# Mutating a minibinder against ribonuclease P protein

Our target was the ribonuclease P protein component from Syntrophomonadaceae.

Target sequence: MLNRMFRISKSKDYQHTYRNGLKIPGKYLIAYISANGMGKNRFGVVASKKVGNAVKRNKAKRRLRAIARESQGKLSQGHDIVMIARQSMVGADYNRIEKDFYTVMKKARLC

Starting binder: EKKVSFTFHKHDGNVMVFAVDKDNPDEVLDPYEMSFKDFLKLRKKAKSFKELEKLLAKYILGIDQ

In silico complex, binder last:
């Protein structure tokens, strides 16, 4: 799991980014991105109901959290990033999801 | 007995559902997204807000409360 200091933990912060953030859809995930004024990036990971049962949702979330953890030091800082796993992640190759993540981040100008 | 409540945020045809620890209400436990259409089906199945919270606890957290 992401370290607590790199995790969005408050519902109001999720809601703020989900409501007001820049929406960038990818093939496997959707990112909502807002500036946070903290000098660091924070990540929130959400699985859609369409991903499936709790087991499938937890797997999808773990894969996104791993990608986010590995992205530390590779992205511009100061943003809250809410990622929603799409149904297309189910059965998808990890490397393709990771590539999609960086495509989405490039569109958001974070890398 | 139950230490979890739920809040909701509708956006763009979807609902983000937050399970919130009542003892630490600023922190979410496991955010979850469903379509507004699916949310309404669940709301219709639930005959009260308390029953809706029980269904959400089962769907999101895998617990019976």
């Amino acid at each position: 799991m992401l370290n607590r200091m790199f995790r969005i933990s408050k519902s109001k912060d999720y809601q703020h980014t989900y409501r007001n953030g820049l929406k960038i859809p990818g093939k496997y995930l959707i990112a909502y991105i807002s500036a946070n004024g903290m000098g660091k990036n924070r990540f929130g990971v959400v699985a859609s109901k369409k991903v499936g049962n709790a087991v499938k949702r937890n797997k999808a979330k773990r894969r996104l959290r791993a990608i986010a953890r590995e992205s530390q030091g590779k992205l511009s800082q100061g943003h809250d990033i809410v990622m929603i796993a799409r149904q297309s992640m189910v059965g998808a190759d990890y490397n393709r999801i990771e590539k999609d993540f960086y495509t989405v981040m490039k569109k958001a100008r974070l890398c | 007995e139950k230490k979890v409540s739920f809040t909701f945020h509708k956006h763009d045809g979807n609902v983000m559902v937050f399970a919130v620890d009542k003892d630490n209400p600023d922190e979410v436990l496991d955010p979850y997204e469903m379509s507004f259409k699916d949310f309404l089906k669940l709301r219709k199945k639930a005959k009260s807000f308390k029953e809706l919270e029980k269904l959400l606890a089962k769907y999101i957290l895998g617990i019976d409360q």

Every structure and outcome here was computed, and none was confirmed by experiment.

## Pro31Trp

We began with Pro31Trp in the binder's third strand, where proline rested against target Tyr14 and Val46. In the prediction, this mutation made the binder less sticky. No reliable bound arrangement emerged, perhaps because tryptophan was too bulky. The starting binder remained the parent sequence, our best so far.

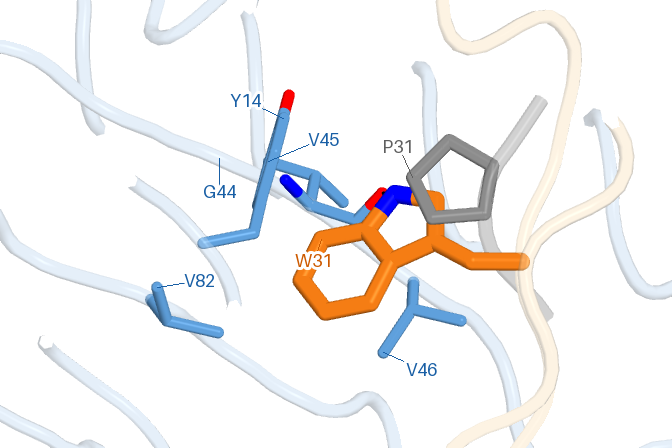
Pro31Trp near target Tyr14 and Val46, with the old side chain gray, the new one orange and target residues blue. In every panel, a dashed line is a polar contact in that particular model; only those that persist from model to model count as bonds in the text.

## Glu27Ser

Glu27Ser changed a binder loop residue that grazed target Arg4 and Ser9. Predicted binding was probably indistinguishable from that of the parent sequence, which we kept. Serine brushed only Ser9, suggesting that the glutamate had contributed little.

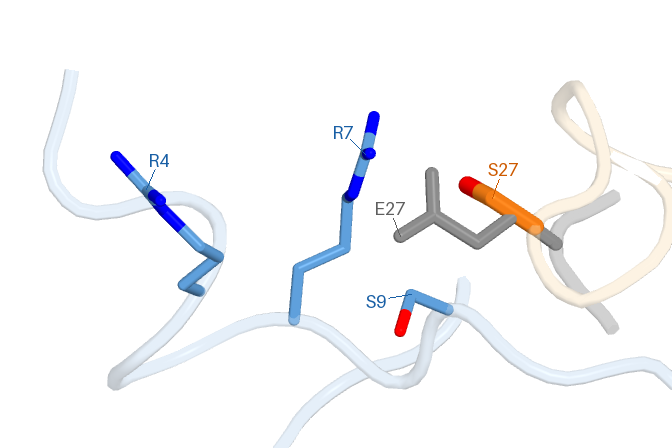
Glu27Ser beside target Arg4, Arg7 and Ser9.

## Asp30Asn, Pro31Asp, Tyr32His and Ile60Thr

Next, Asp30Asn removed a charge paired with target Lys61, and Pro31Asp replaced the proline against target Tyr14 and Val46. Tyr32His changed a ring lying on target Lys49 and Arg57, and Ile60Thr a second-helix residue grazing that arginine.

With these mutations, predicted binding appeared diminished, and all were dropped. The binder could not be placed reliably. Losing a salt bridge or putting charge against a hydrophobic surface might have hurt, but we could not separate the effects.

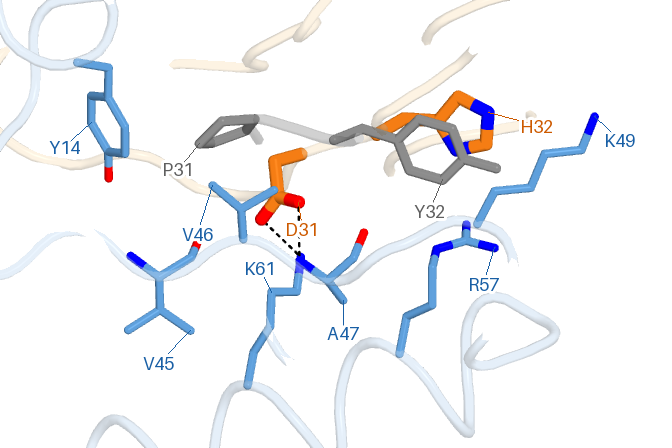
Pro31Asp and Tyr32His near target Tyr14, Val46, Lys49 and Arg57.

## Pro31Ala

Pro31Ala put a methyl group where the binder's proline met target Tyr14 and Val46. The modeled complex suggested tighter binding, and this became the parent sequence.

Alanine kept the Val46 contact, and its backbone hydrogen-bonded to target Lys61. A small residue may have let the strand settle better, although binder Asp12 lost its salt bridge to target Lys23 and binder Asp38 left target Lys49.

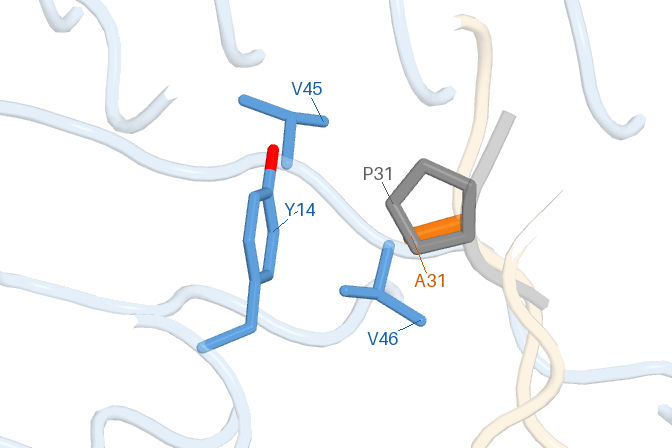
Pro31Ala beside target Tyr14, Val45 and Val46.

## Glu33Leu

Along the same strand, Glu33Leu replaced a glutamate that hydrogen-bonded to target Tyr18, touched Ile84 and paired backbones with Ala47 and Lys49. This variant probably bound better, by prediction, and we carried it forward.

Leucine preserved the backbone pairing and nestled against target Tyr18, Ser48 and Ile84, while binder Ala31 lost its bond to target Lys61. A nonpolar side chain plausibly suited this patch because it avoided the cost of stripping water from a charge.

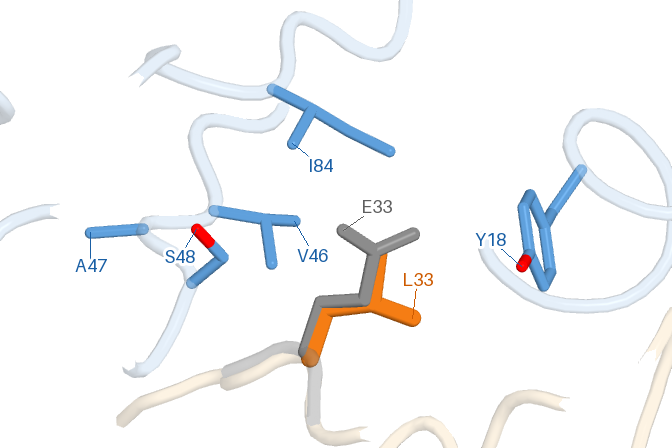
Glu33Leu among target Tyr18, Ala47, Ser48 and Ile84.

## Tyr59Asp

In the binder's second helix, Tyr59Asp replaced a tyrosine that leaned on target Lys49 and bonded through its backbone to Arg57. The modeled binder was no more or less sticky, so tyrosine stayed. Aspartate kept the backbone bond and formed a salt bridge with Lys49, apparently an even trade.

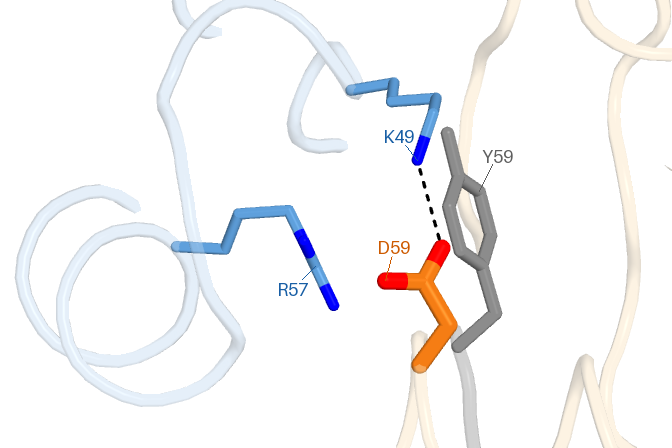
Tyr59Asp beside target Lys49 and Arg57.

## Phe18His

Phe18His changed a second-strand ring lying across target Ser11, Tyr14 and Gln15. The prediction flagged it as probably looser than the parent sequence, so we kept phenylalanine.

Histidine hydrogen-bonded to Ser11 and still touched Tyr14, but lost Gln15. New hydrogen bonds also appeared elsewhere, yet they apparently could not replace the larger, more hydrophobic ring.

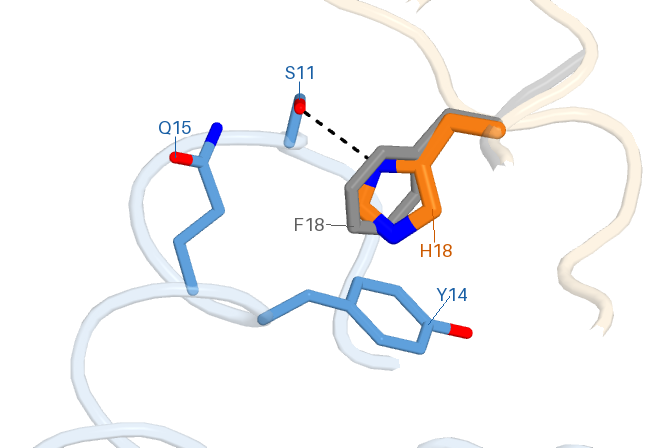
Phe18His against target Ser11, Tyr14 and Gln15.

## Tyr32Asn

Tyr32Asn exchanged a third-strand ring resting on target Arg57 for a short amide. In its presence, computed binding appeared enhanced, and it joined the parent sequence.

Asparagine hydrogen-bonded to target Arg57 and Lys61, and binder Ala31 regained its bond to that lysine, though binder Leu33 left target Ser48. These basic side chains seemed to prefer a compact hydrogen-bond acceptor.

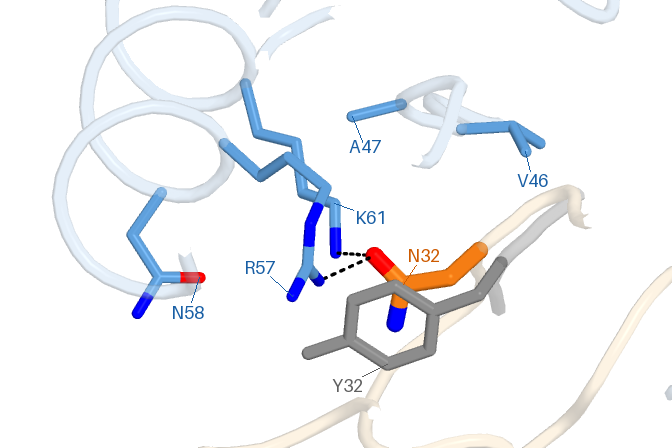
Tyr32Asn near target Arg57, Asn58 and Lys61.

## Ala31Phe

Ala31Phe replaced the binder alanine that now touched target Tyr14 and bonded to Lys61. The modeled complex suggested much looser binding, and alanine stayed.

Phenylalanine reached target Tyr14 and Val46, but binder Met16 lost both, and binder Asn32 lost its bond to target Arg57. The ring probably crowded out its neighbors.

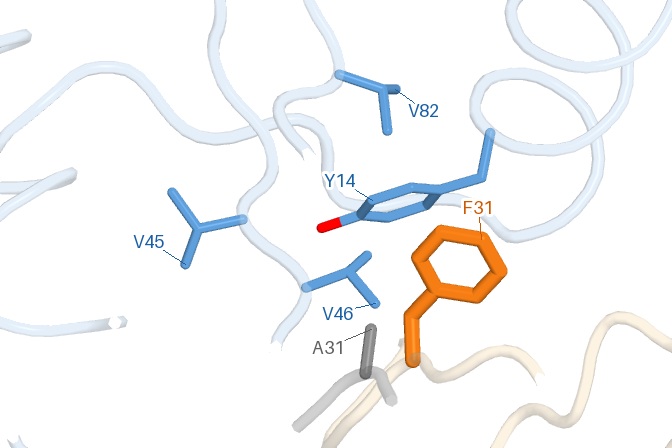
Ala31Phe against target Tyr14, Val46 and Val82.

## Asp38Glu

Asp38Glu lengthened an acid in the binder's first helix that had no lasting target contact. The variant was predicted to bind about equally and was set aside. Glutamate only skimmed target Lys49, probably too lightly to matter.

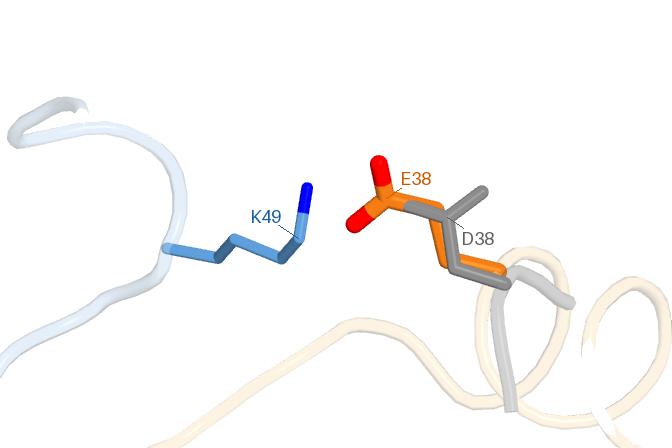
Asp38Glu near target Lys49.

## Leu40Met

Leu40Met altered another first-helix residue without a consistent target partner. It left the modeled binder about as sticky as before, and leucine stayed. Methionine found no partner either, which likely explained the result.

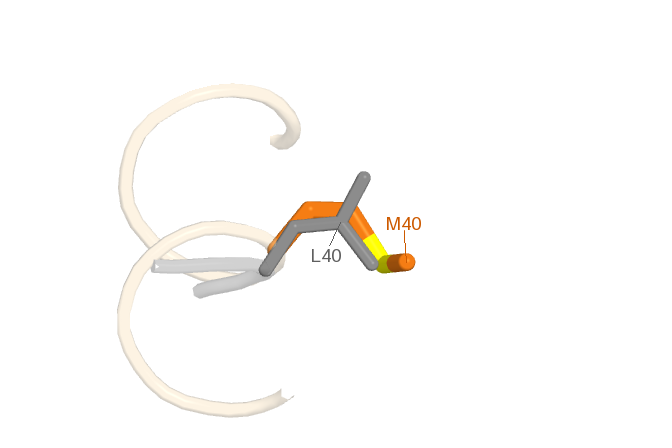
Leu40Met, with no target residue close enough to draw.

## Ile60Leu

Ile60Leu changed a second-helix residue whose backbone bonded to target Arg57. In the model, it was probably indistinguishable from the parent sequence, which we retained. Leucine kept that bond, which presumably depended little on side-chain branching.

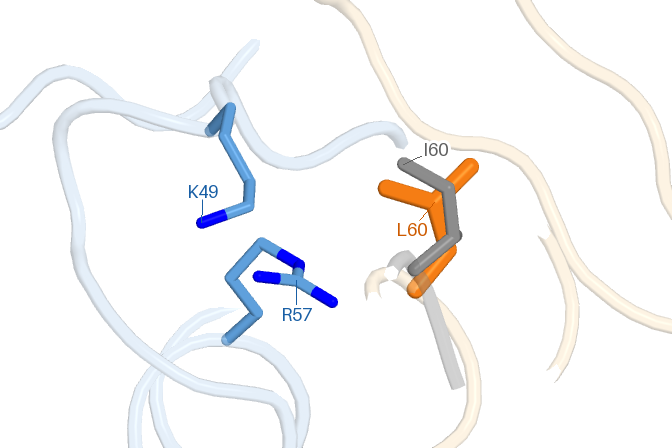
Ile60Leu beside target Lys49 and Arg57.

## Met16Phe

Met16Phe replaced a flexible second-strand side chain touching target Tyr14, Tyr18 and Val46. With phenylalanine present, predicted binding appeared diminished, so methionine remained.

The ring kept Tyr18 and Val46 but lost Tyr14, and binder Leu33 lost target Ile84. Despite new polar contacts elsewhere, a rigid ring seemed to fit this hydrophobic patch less well.

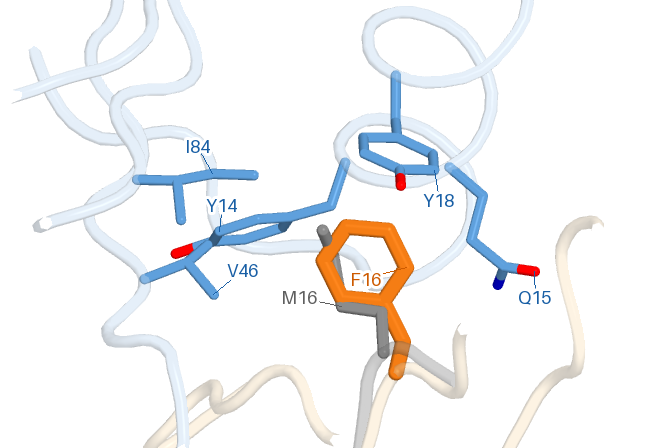
Met16Phe among target Tyr14, Tyr18, Val46 and Ile84.

## Phe8Tyr, His9Leu, Asp38Glu and Ile60Leu

In the binder's first strand, Phe8Tyr changed a residue without lasting target contact, and His9Leu one touching target Gln15. Asp38Glu revisited the unpartnered acid, and Ile60Leu the residue bonded to target Arg57. The modeled complex suggested tighter binding, and all four entered the parent sequence.

Binder Tyr8 grazed Gln15 and Leu9 rested against it, while binder Glu38 grazed target Lys49 and Leu60 leaned on it. Binder Met16 traded target Tyr14 for Ile84. Since the helix mutations had each done little alone, the gain may have come from the strand mutations or from the combination.

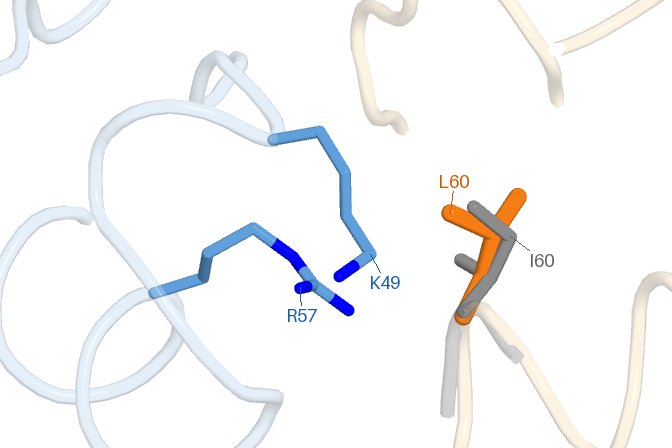
Ile60Leu, one mutation in this design, near target Lys49 and Arg57.

## Tyr8Phe, Leu9Phe, Asn14Asp and Tyr59Ala

Tyr8Phe and Leu9Phe changed the pair beside target Gln15. Asn14Asp altered a second-strand residue grazing target Tyr18, and Tyr59Ala removed a ring from target Lys49. This variant was expected to bind about equally and was not kept.

Binder Phe9 spread across target Gln15, Tyr18 and Arg19, and binder Ala59 made a backbone bond to target Arg57. However, binder His11 lost its backbone bond to target Tyr18. Gains and losses may have canceled.

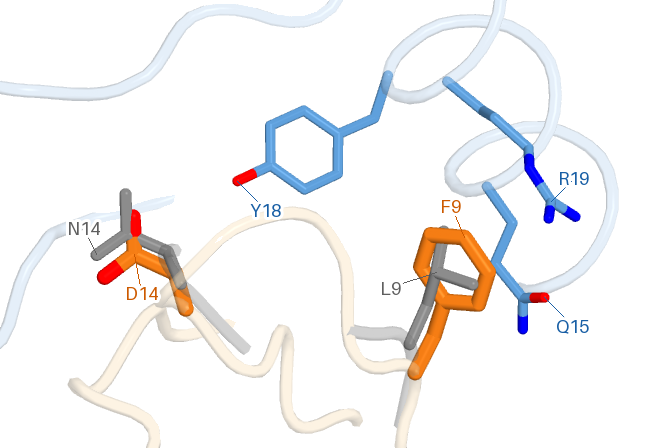
Leu9Phe and Asn14Asp near target Gln15, Tyr18 and Arg19.

## Met16Ile, Asp30Glu, Ala31Val and Glu38Asn

Met16Ile changed the residue against target Tyr18, Val46 and Ile84, and Asp30Glu lengthened the acid paired with target Lys61. Ala31Val enlarged the residue on target Val46, and Glu38Asn neutralized one grazing target Lys49. Together they made the modeled binder less sticky and were discarded.

The salt bridge survived and binder Val31 added target Tyr14, but binder Ile16 kept only target Tyr18, and binder Asn38 had no stable partner. Branched side chains may have disturbed the packing, although no mutation was isolated.

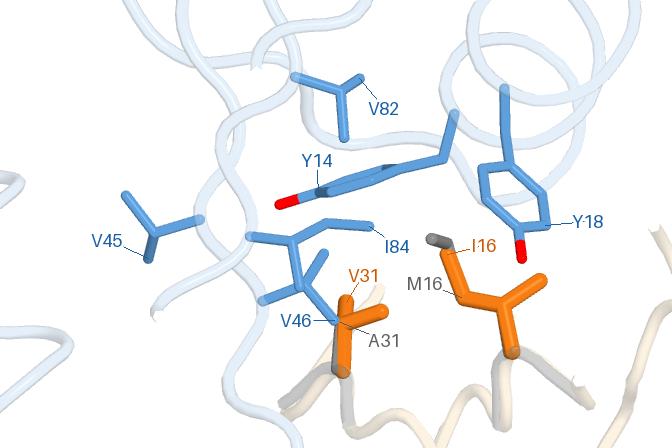
Ala31Val and Met16Ile near target Tyr14, Tyr18, Val46 and Ile84.

## Ala31Leu

Ala31Leu alone replaced the binder alanine touching target Val46 and bonded to Lys61. It was flagged in prediction as probably much looser than the parent sequence, which stood.

Leucine kept both contacts and added target Tyr14, but binder Met16 lost target Ile84 and binder Asp26 lost target Lys10. As with tryptophan and phenylalanine, excess bulk was the likely cause.

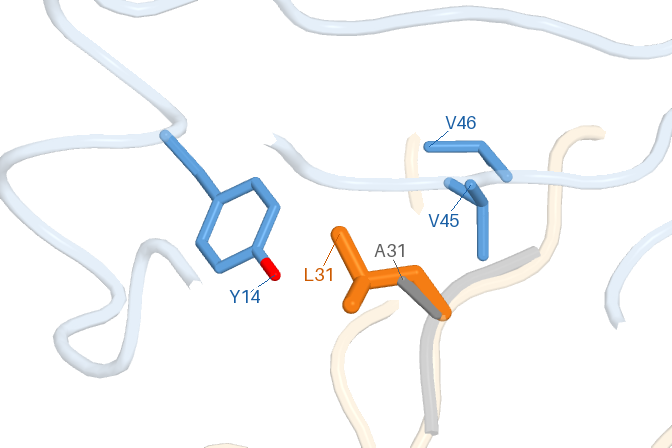
Ala31Leu against target Tyr14, Val45 and Val46.

## Asp12Glu, Phe18Tyr, Met34Arg and Leu60Asp

Asp12Glu lengthened a loop acid paired with target Lys23, and Phe18Tyr added a hydroxyl to the ring on target Ser11, Tyr14 and Gln15. Met34Arg and Leu60Asp changed residues that respectively grazed and leaned on target Lys49. In their presence, predicted binding appeared diminished, and none was retained.

Binder Glu12 added a hydrogen bond to target Tyr32, and binder Tyr18 kept the ring's contacts. Binder Asp60 formed a salt bridge with Lys49, but binder Arg34 brought positive charge beside that lysine. Repulsion was one possible cause among the four changes.

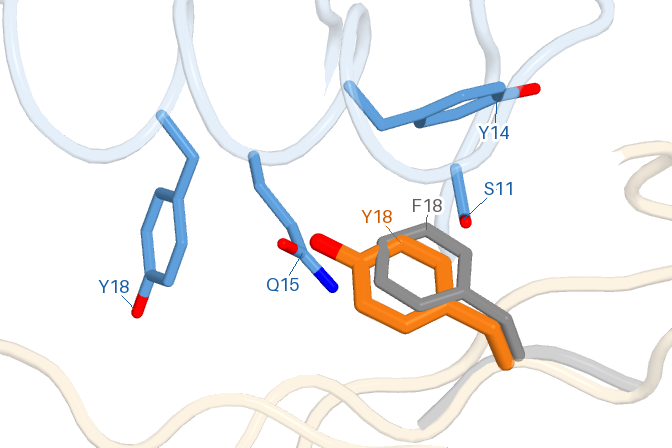
Phe18Tyr beside target Ser11, Tyr14 and Gln15.

## What the predictions favored

The best design carried Phe8Tyr, His9Leu, Pro31Ala, Tyr32Asn, Glu33Leu, Asp38Glu and Ile60Leu. It was predicted to bind far better than the start, with a confidently modeled interface.

Final binder: EKKVSFTYLKHDGNVMVFAVDKDNPDEVLDANLMSFKEFLKLRKKAKSFKELEKLLAKYLLGIDQ

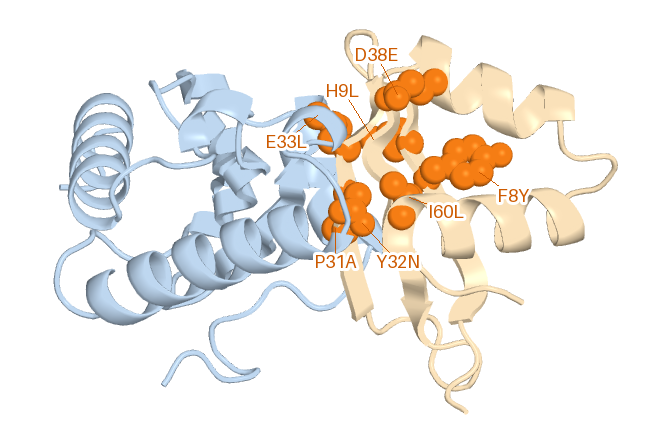
The final complex, with the target pale blue, the binder pale orange and side chains differing from the start as orange spheres.

The predictions favored a binder strand paired with the backbone of target Ala47 and Lys49. Along it, they preferred a small alanine at 31, a hydrogen-bonding asparagine at 32 facing target Arg57 and Lys61, and a hydrophobic leucine at 33 against target Tyr18 and Ile84. The binder's flexible Met16 and nonpolar, aromatic Phe18 covered the adjoining surface. Binder Asp12 and Asp30 paired with target lysines, though neither was tested alone, while single mutations at binder positions 27, 38, 40, 59 and 60 mattered little.

The predictions argued against phenylalanine at binder position 16, histidine at 18 and, above all, bulk at 31.